# Fitting a minibinder to a PF14129 domain protein

The target, a PF14129 domain protein from Bacteroidota (possibly just one domain of it): MRRTISLCCLLFGLAFLGQAQNKNPQRFNVEEFRAKQKDYLREKAGLTHEETKAFFPVYFELQDKKAKIHEETWRKSDECERKEMTDHEYEEILKELANSRIACDKLDLEYIEQFKKIIPPKKIYLIQRAEIQFHRHMLKIMHRPQGRHPDKERVRRHR

The starting design, a 64-residue minibinder: DEDEEDAELVRNILIELYDGGYPDSPVAQALRRYFRLLRDGPTPESRAEARELLDRFREVLFEA

The predicted pose of the binder on its target:
């Protein structure tokens, strides 16, 4: 990487890949989100620089495939929230949701063969553990009270 | 165009929560509300609510 990853971004918590002049937090985008995810997983699994360069393009290819399945799951869940459904319709949705989980697990299994050409199986295992930790971390930081004025927090929790 | 980038961010966060097994978490519910607020001819009020919701998540994610 030509950028100094590092020194400035780490010191100030500005973990942007560029020397972007302390960009407005309101410009935080999907590219920066994926960069934070990549950095979290890389650190936890102890990937080398070369392993990181080879692994994450394949990793995000898998994530994009699973994303399509999750978008369908989300759409089905949204439909259930919008209308009353029959027992038969609920049965069909339950089966579709279960099949979506199976499809994601099959993709994970399939991609182990591709990943092991790039990194040792131990590091694949560590990536999967890090994913669990990353998702829990995301929930904690996004759900946790921000130490804001109490009135603002009560308004947010209003109905 | 900025609306498209905003939607892409929200979509990716929501998908990660689904992949992690948290589709019914309060955070995931809030992110789905973002899309509901912008659906079907949004009003200035619903746009403002969606923006405020996303900006709060952005702030937290930016600092993490």
């Amino acid at each position: 990487m030509r950028r100094t990853i590092s020194l400035c971004c780490l010191l100030f918590g500005l973990a942007f890949l560029g020397q972007a002049q302390n960009k407005n937090p309101q410009r935080f985008n999907v590219e920066e989100f994926r960069a934070k995810q990549k950095d979290y997983l890389r650190e936890k699994a102890g990937l080398t620089h070369e392993e990181t360069k080879a692994f994450f393009p394949v990793y995000f290819e898998l994530q994009d495939k699973k994303a399509k399945i999750h978008e369908e799951t989300w759409r089905k869940s949204d439909e259930c929230e919008r209308k009353e459904m029959t027992d038969h319709e609920y049965e069909e949705i339950l089966k579709e949701l279960a099949n979506s989980r199976i499809a994601c697990d099959k993709l994970d299994l399939e991609y182990i063969e591709q990943f092991k050409k790039i990194i040792p199986p131990k590091k694949i295992y560590l990536i999967q553990r890090a994913e669990i930790q990353f998702h829990r971390h995301m929930l904690k930081i996004m759900h946790r009270p921000q130490g804001r004025h109490p009135d603002k927090e009560r308004v947010r929790r209003h109905r | 165009d900025e609306d498209e980038e905003d939607a892409e961010l929200v979509r990716n966060i929501l998908i990660e929560l689904y992949d992690g097994g948290y589709p019914d978490s309060p955070v995931a519910q809030a992110l789905r509300r973002y899309f509901r607020l912008l659906r079907d001819g949004p009003t200035p009020e619903s746009r403002a609510e969606a923006r405020e919701l996303l900006d709060r998540f952005r702030e937290v994610l930016f600092e993490a």

The site is mostly helical. The binder's first helix runs from target Phe28 and Phe33 toward Lys66 and His70. Its second meets target Trp74 and nearby acidic residues, while its third lies against target Phe28, Ile141 and Met142.

All structures and binding outcomes here are computer predictions, not measurements. Each mutant is made from, and compared with, the working design, the best one so far.

## Around target Lys66, Phe28 and Met142

What does D19S+R39K do? Binder Asp19 forms a salt bridge with target Lys66 and a hydrogen bond with His70, while binder Arg39 pairs with target Asp78.

Prediction: The pair is computed to be strongly unfavorable. Ser19 only grazes target Lys66 and His135, Lys39 finds no lasting partner, and the binder shifts. Lost charge pairing is a likely cause, though either substitution could be responsible.

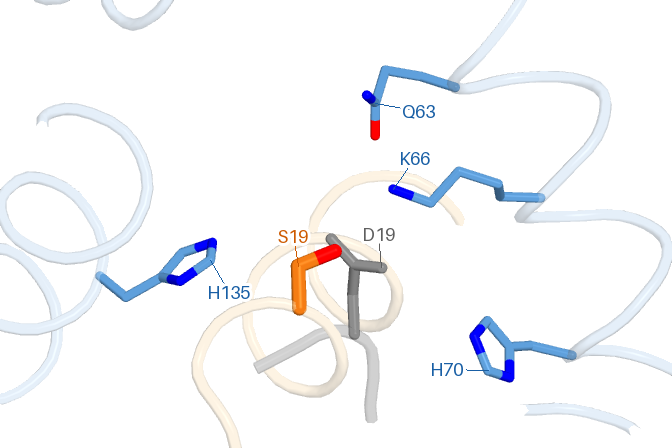
D19S, with the old side chain in gray, the new one in orange, and target Gln63, Lys66, His70 and His135 in blue. Throughout, dashed lines are the polar contacts of just the one model drawn; the discussion ignores those that don't recur across predictions.

How about D19L+R32M? This replaces Asp19 along with binder Arg32, which rests on target Trp74 and pairs with Glu81.

Prediction: This mutant is also computed to be highly unfavorable. In a shifted pose, Leu19 touches target Lys66 and His70, and Met32 stays against Trp74. Neither can form a salt bridge, suggesting that packing alone is a poor substitute at one or both positions.

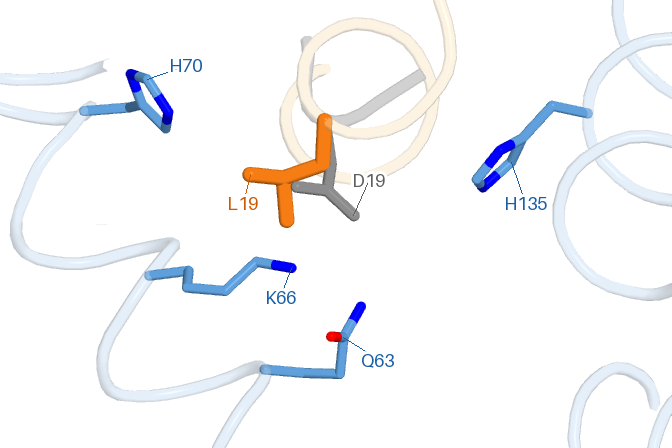
D19L beside target Lys66, His70 and His135.

What follows from E2I+R58I? Binder Glu2 pairs with target Arg27, and binder Arg58 lies against target Phe28 while hydrogen-bonding to its backbone.

Prediction: The change is computed to be unfavorable. Ile2 has no stable contact. Ile58 still meets target Phe28, but its side chain cannot donate a hydrogen bond. That may contribute, as may the packing lost at target Leu139 and Met142.

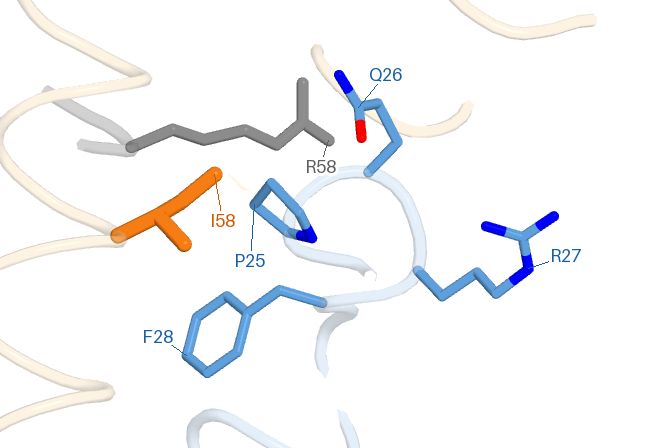
R58I near target Gln26, Arg27 and Phe28.

What happens with D19S+G20A? Binder Asp19 holds target Lys66 and His70, and its neighbor Gly20 just brushes target His135.

Prediction: Together they are computed to be strongly unfavorable. No reliable bound arrangement emerges, so there are no new contacts to read. Removing Asp19 is a recurring suspect, although the added methyl at position 20 could also matter.

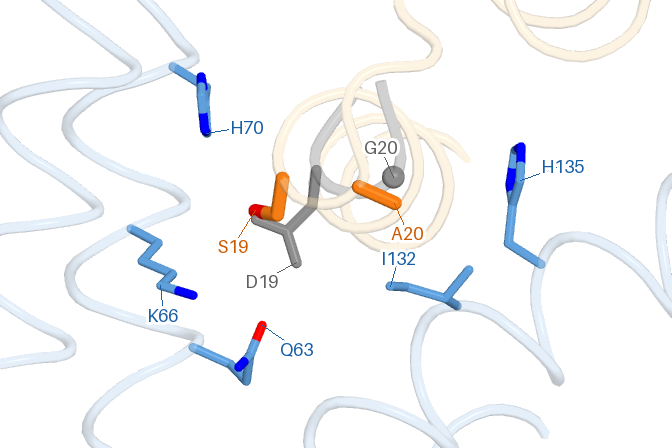
D19S+G20A with target Lys66, His70, Ile132 and His135.

How does E5A+V27L fare? Binder Glu5 lightly touches target Arg27, while binder Val27 nestles against target Leu139, Met142 and His143.

Prediction: The result is computed to be unfavorable. Ala5 makes no lasting contact, and Leu27 trades target His143 for Ile141. The binder moves, and its Ile13, Phe57 and Leu61 come off target Met142, so the larger leucine may be disturbing its neighbors' fit.

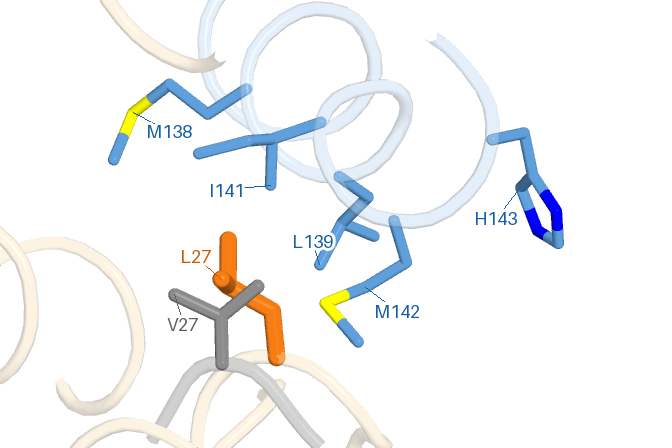
V27L among target Leu139, Ile141, Met142 and His143.

## The middle of the first helix

What comes of R11Q+I15S? Binder Arg11 lies on target Trp74, and binder Ile15 sits against target Ala67, His70 and Glu71.

Prediction: This pair is computed to be favorable and becomes the working design. Gln11 keeps target Trp74 and adds a hydrogen bond to Glu71, while Ser15 rests on Ala67. The binder resettles, with its Asn12 reaching target Phe33 and Arg34 and its Asp6 pairing with target Arg27, though some contacts elsewhere lapse. Smaller polar side chains may let the helix seat better, but neither substitution can be credited alone.

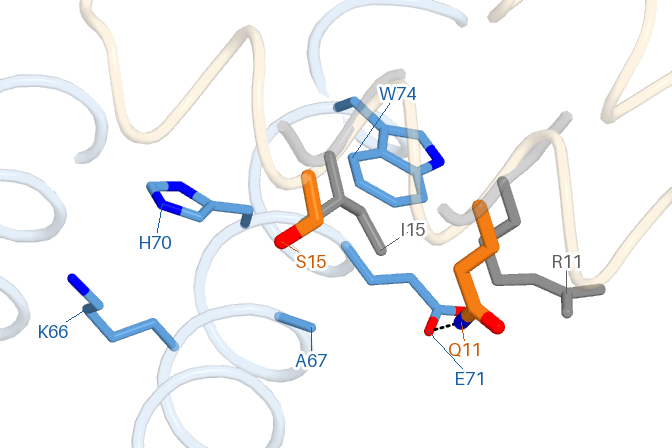
R11Q+I15S facing target Ala67, His70, Glu71 and Trp74.

Where does N12E+D55Q lead? Binder Asn12 now touches target Val30 and Phe33 and hydrogen-bonds to Arg34. Binder Asp55 only skims target Phe28.

Prediction: The mutant is computed to be unfavorable. Glu12 gains a salt bridge with target Arg34 and Gln55 meets target Gln26, but binder Glu8 leaves target Val30 and the pairings at Arg27 rearrange. Placing a charge beside nonpolar residues may cost more than the bridge returns, although D55Q could share the blame.

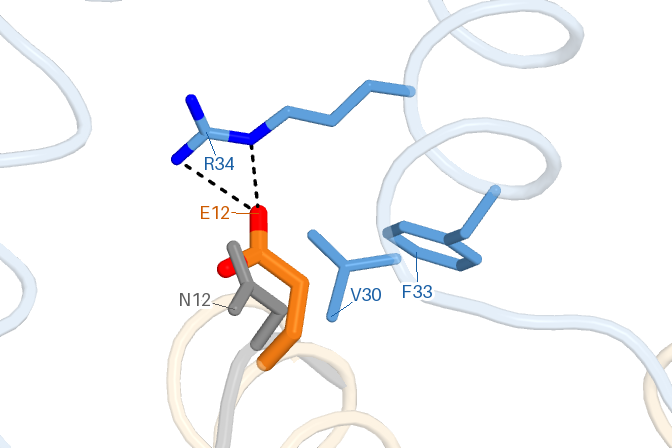
N12E next to target Val30, Phe33 and Arg34.

## Along the third helix

What does the charge reversal R51E do? Binder Arg51 lies against target Arg27, bringing two positive charges close.

Prediction: Reversal is computed to be unfavorable. Glu51 hardly reaches target Arg27, which gains a salt bridge from binder Glu5. Removing a repulsion might be expected to help, and the contacts do not explain the result.

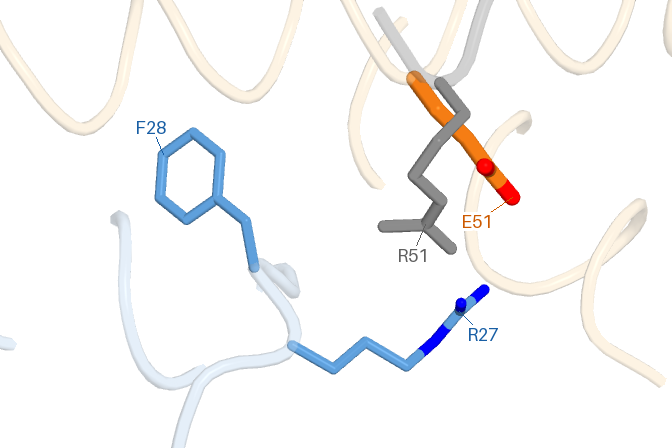
R51E near target Arg27 and Phe28.

And R51K? This replaces the same arginine beside target Arg27 while keeping its charge.

Prediction: The swap is computed to be roughly neutral, and Arg51 stays. Lys51 has no regular partner. As the pose shifts, binder Glu2 and Asp6 lose their bridges to target Arg27, while binder Ile13 regains target Met142 and binder Arg39 regains target Asp78. These changes may cancel.

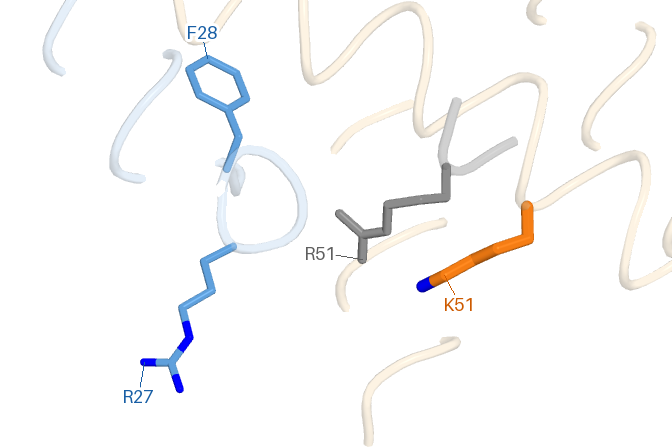
R51K with target Arg27 and Phe28.

What is the effect of D19L+V60W? Binder Asp19 still engages target Lys66 and His70. Binder Val60 touches target Ile141 and makes a backbone hydrogen bond with His137.

Prediction: The combination is computed to be highly unfavorable, with no dependable placement of the binder. Leucine cannot reproduce aspartate's polar bonds, and tryptophan may be too bulky, so either could be the cause.

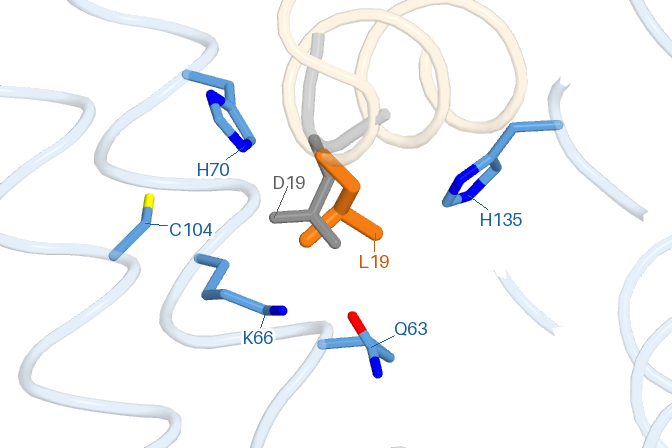
D19L overlaid on the earlier design's pose, with target Lys66, His70 and His135.

How does L53F turn out? Binder Leu53 makes only glancing contact with target Met142.

Prediction: This single substitution is computed to be strongly unfavorable, and the binding pose becomes uncertain. So slight a contact does not explain it; perhaps the ring disrupts packing among the binder's own helices.

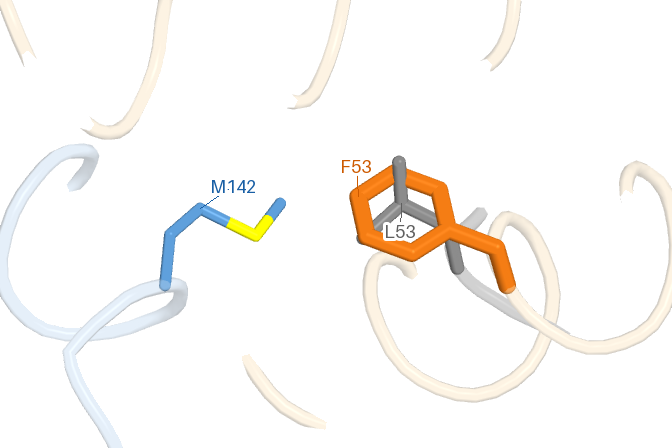
L53F placed on the earlier design's pose, beside target Met142.

What about R56Q? Binder Arg56 sits at the fringe of target Ile141 and Arg144.

Prediction: Its effect is computed to be about neutral, so it is not carried forward. Gln56 rests on target Gln146, and several contacts elsewhere reshuffle. The arginine probably contributes little at this edge.

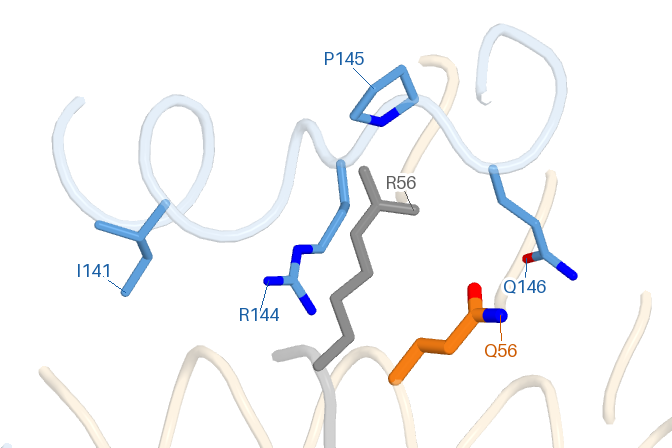
R56Q near target Ile141, Arg144 and Gln146.

## Around target Phe33 and Met138

Does N12Q change anything? It lengthens binder Asn12, the amide that contacts target Val30, Phe33 and Arg34.

Prediction: The longer amide is computed to be essentially neutral, and Asn12 remains. Gln12 keeps the same packing and the hydrogen bond to target Arg34, which suggests there is room for an extra methylene.

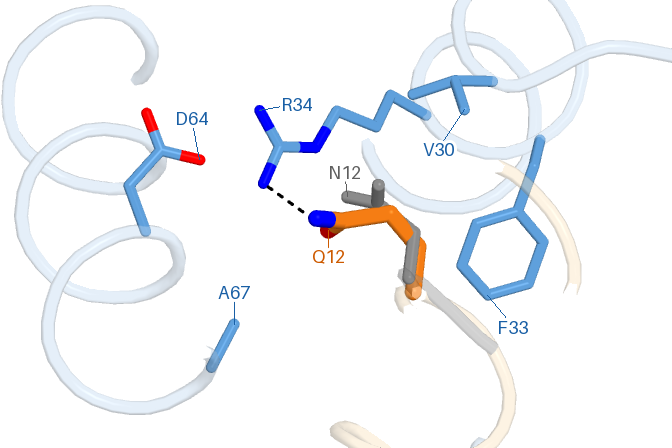
N12Q alongside target Val30, Phe33 and Arg34.

What results from E16N? Binder Glu16 lies against target Phe33 and Met138 and hydrogen-bonds to Gln37 and His135.

Prediction: Asparagine is computed to be favorable, and E16N joins the working design. Asn16 preserves those contacts and adds packing against target His135. A neutral amide probably suits this partly nonpolar spot because it can hydrogen-bond without the cost of stripping water from a charge.

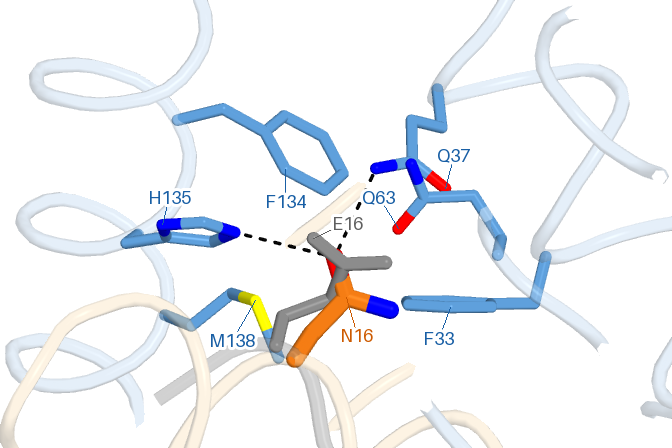
E16N among target Phe33, Gln37, His135 and Met138.

How does L17K play out next door? Binder Leu17 rests against target Met138.

Prediction: Lysine is computed to be strongly unfavorable, leaving no trustworthy model of the complex. The likely problem is a charge pushed into a place suited to hydrophobic packing.

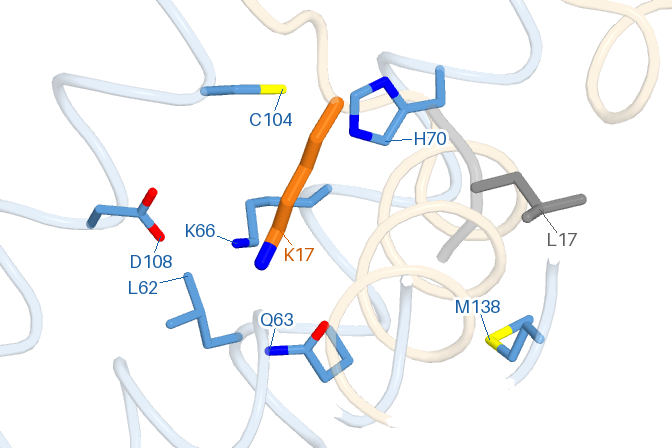
L17K superimposed on the earlier design's pose, with target Lys66, His70, Asp108 and Met138.

## The Phe28 end of the site

What does R58K bring? Binder Arg58 now lies on target Phe28, hydrogen-bonds to the backbone of Gln26 and pairs with Glu32.

Prediction: This mutant is computed to be near neutral, and the working design keeps Arg58. Lys58 retains the packing and the hydrogen bond without the bridge to target Glu32, so that bridge appears dispensable.

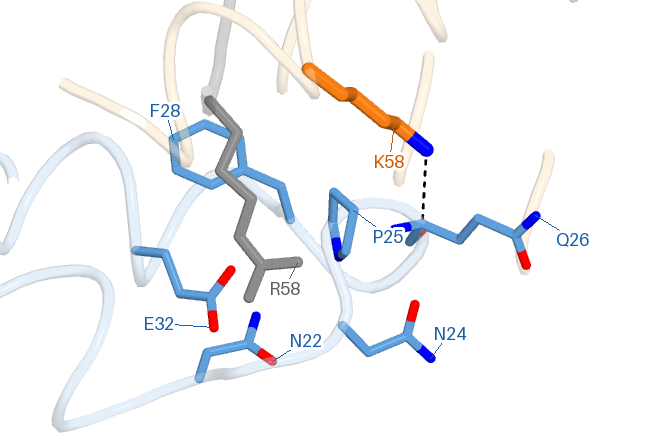
R58K beside target Gln26, Phe28 and Glu32.

What happens with L9Y? Binder Leu9 tucks against target Phe28, Asn29 and Phe33.

Prediction: Tyrosine is computed to be highly unfavorable. It touches the same residues, but the binder shifts. Despite new contacts from the other helices, binder Glu8, Gln11 and Asn12 lose interactions with target Val30, Trp74 and Arg34, respectively. The larger ring may lever the first helix out of place.

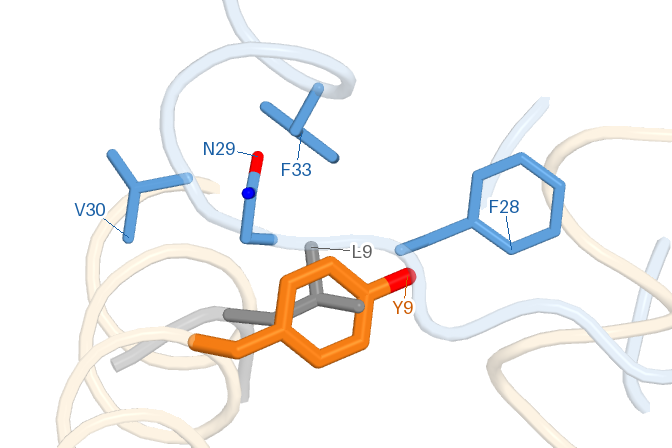
L9Y against target Phe28, Asn29, Val30 and Phe33.

How about L54F? Binder Leu54 is just within reach of target Phe28.

Prediction: The substitution is computed to be strongly unfavorable. Phe54 makes no sustained contact with the target, while binder Asp19 and Val60 lose hydrogen bonds to target His70 and His137, respectively. Such distant effects hint that the extra bulk distorts the binder itself.

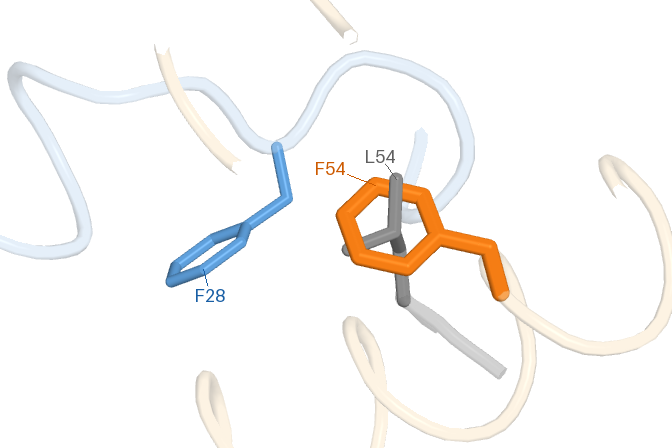
L54F with target Phe28.

What does L9E do? It puts an acid in place of binder Leu9, which contacts target Phe28, Asn29 and Phe33.

Prediction: Glutamate is computed to be very unfavorable. Glu9 keeps only target Phe28, and the displaced helix loses interactions with target Arg27, Val30 and Arg34. Taken with L9Y, this suggests that the position needs both leucine's nonpolar character and its moderate size.

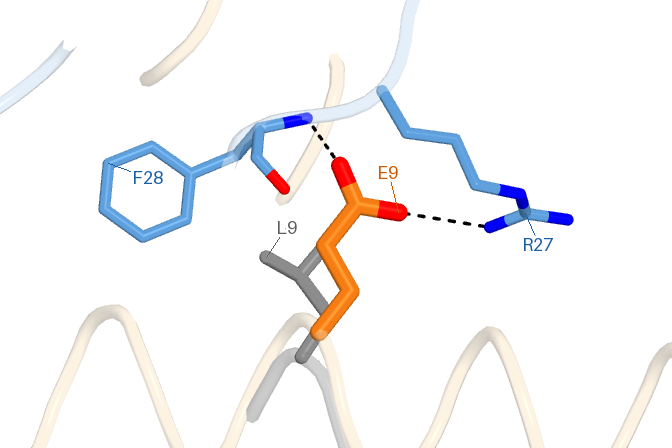
L9E near target Arg27 and Phe28, with the old binder overlaid on the new pose.

## The whole interface

The best design carries R11Q+I15S+E16N. It is computed to be far more favorable than the start, and its interface is predicted with confidence.

Its sequence: DEDEEDAELVQNILSNLYDGGYPDSPVAQALRRYFRLLRDGPTPESRAEARELLDRFREVLFEA

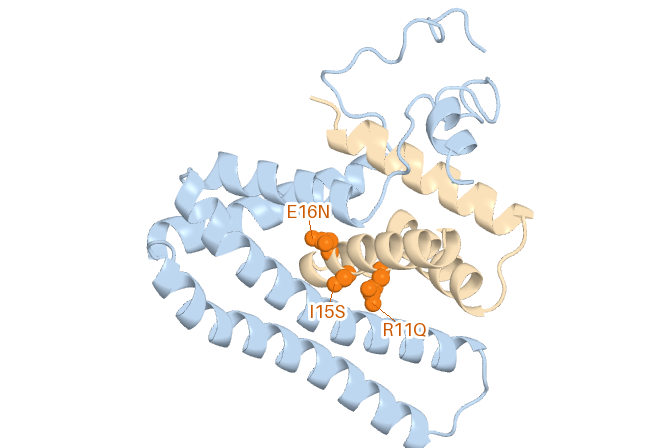
The final complex, with the target in pale blue, the binder in pale orange and the side chains of R11Q+I15S+E16N as orange spheres.

The predictions favor a binder anchored by its first helix. Leucine suits position 9, against target Phe28 and Phe33, and position 17, against target Met138. Aspartate is worth keeping at 19 for target Lys66 and His70: every mutant lacking it is computed to be strongly unfavorable, although each carries a second substitution.

Between these anchors, the predictions prefer neutral polar side chains. These are glutamine at 11 together with serine at 15, facing target Glu71 and Ala67; either amide at 12, for target Arg34; and asparagine at 16, for target Gln37 and His135. Binder Leu14, Tyr18, Arg32 and Phe35 cover target Trp74 in the model, though none is tested alone. On the third helix, arginine or lysine serves at both 51 and 58, and position 56 accepts glutamine.

The predictions argue against an acid at 9 or 51, lysine at 17, and aromatic rings in place of the leucines at 9, 53 and 54, even where the leucine scarcely meets the target.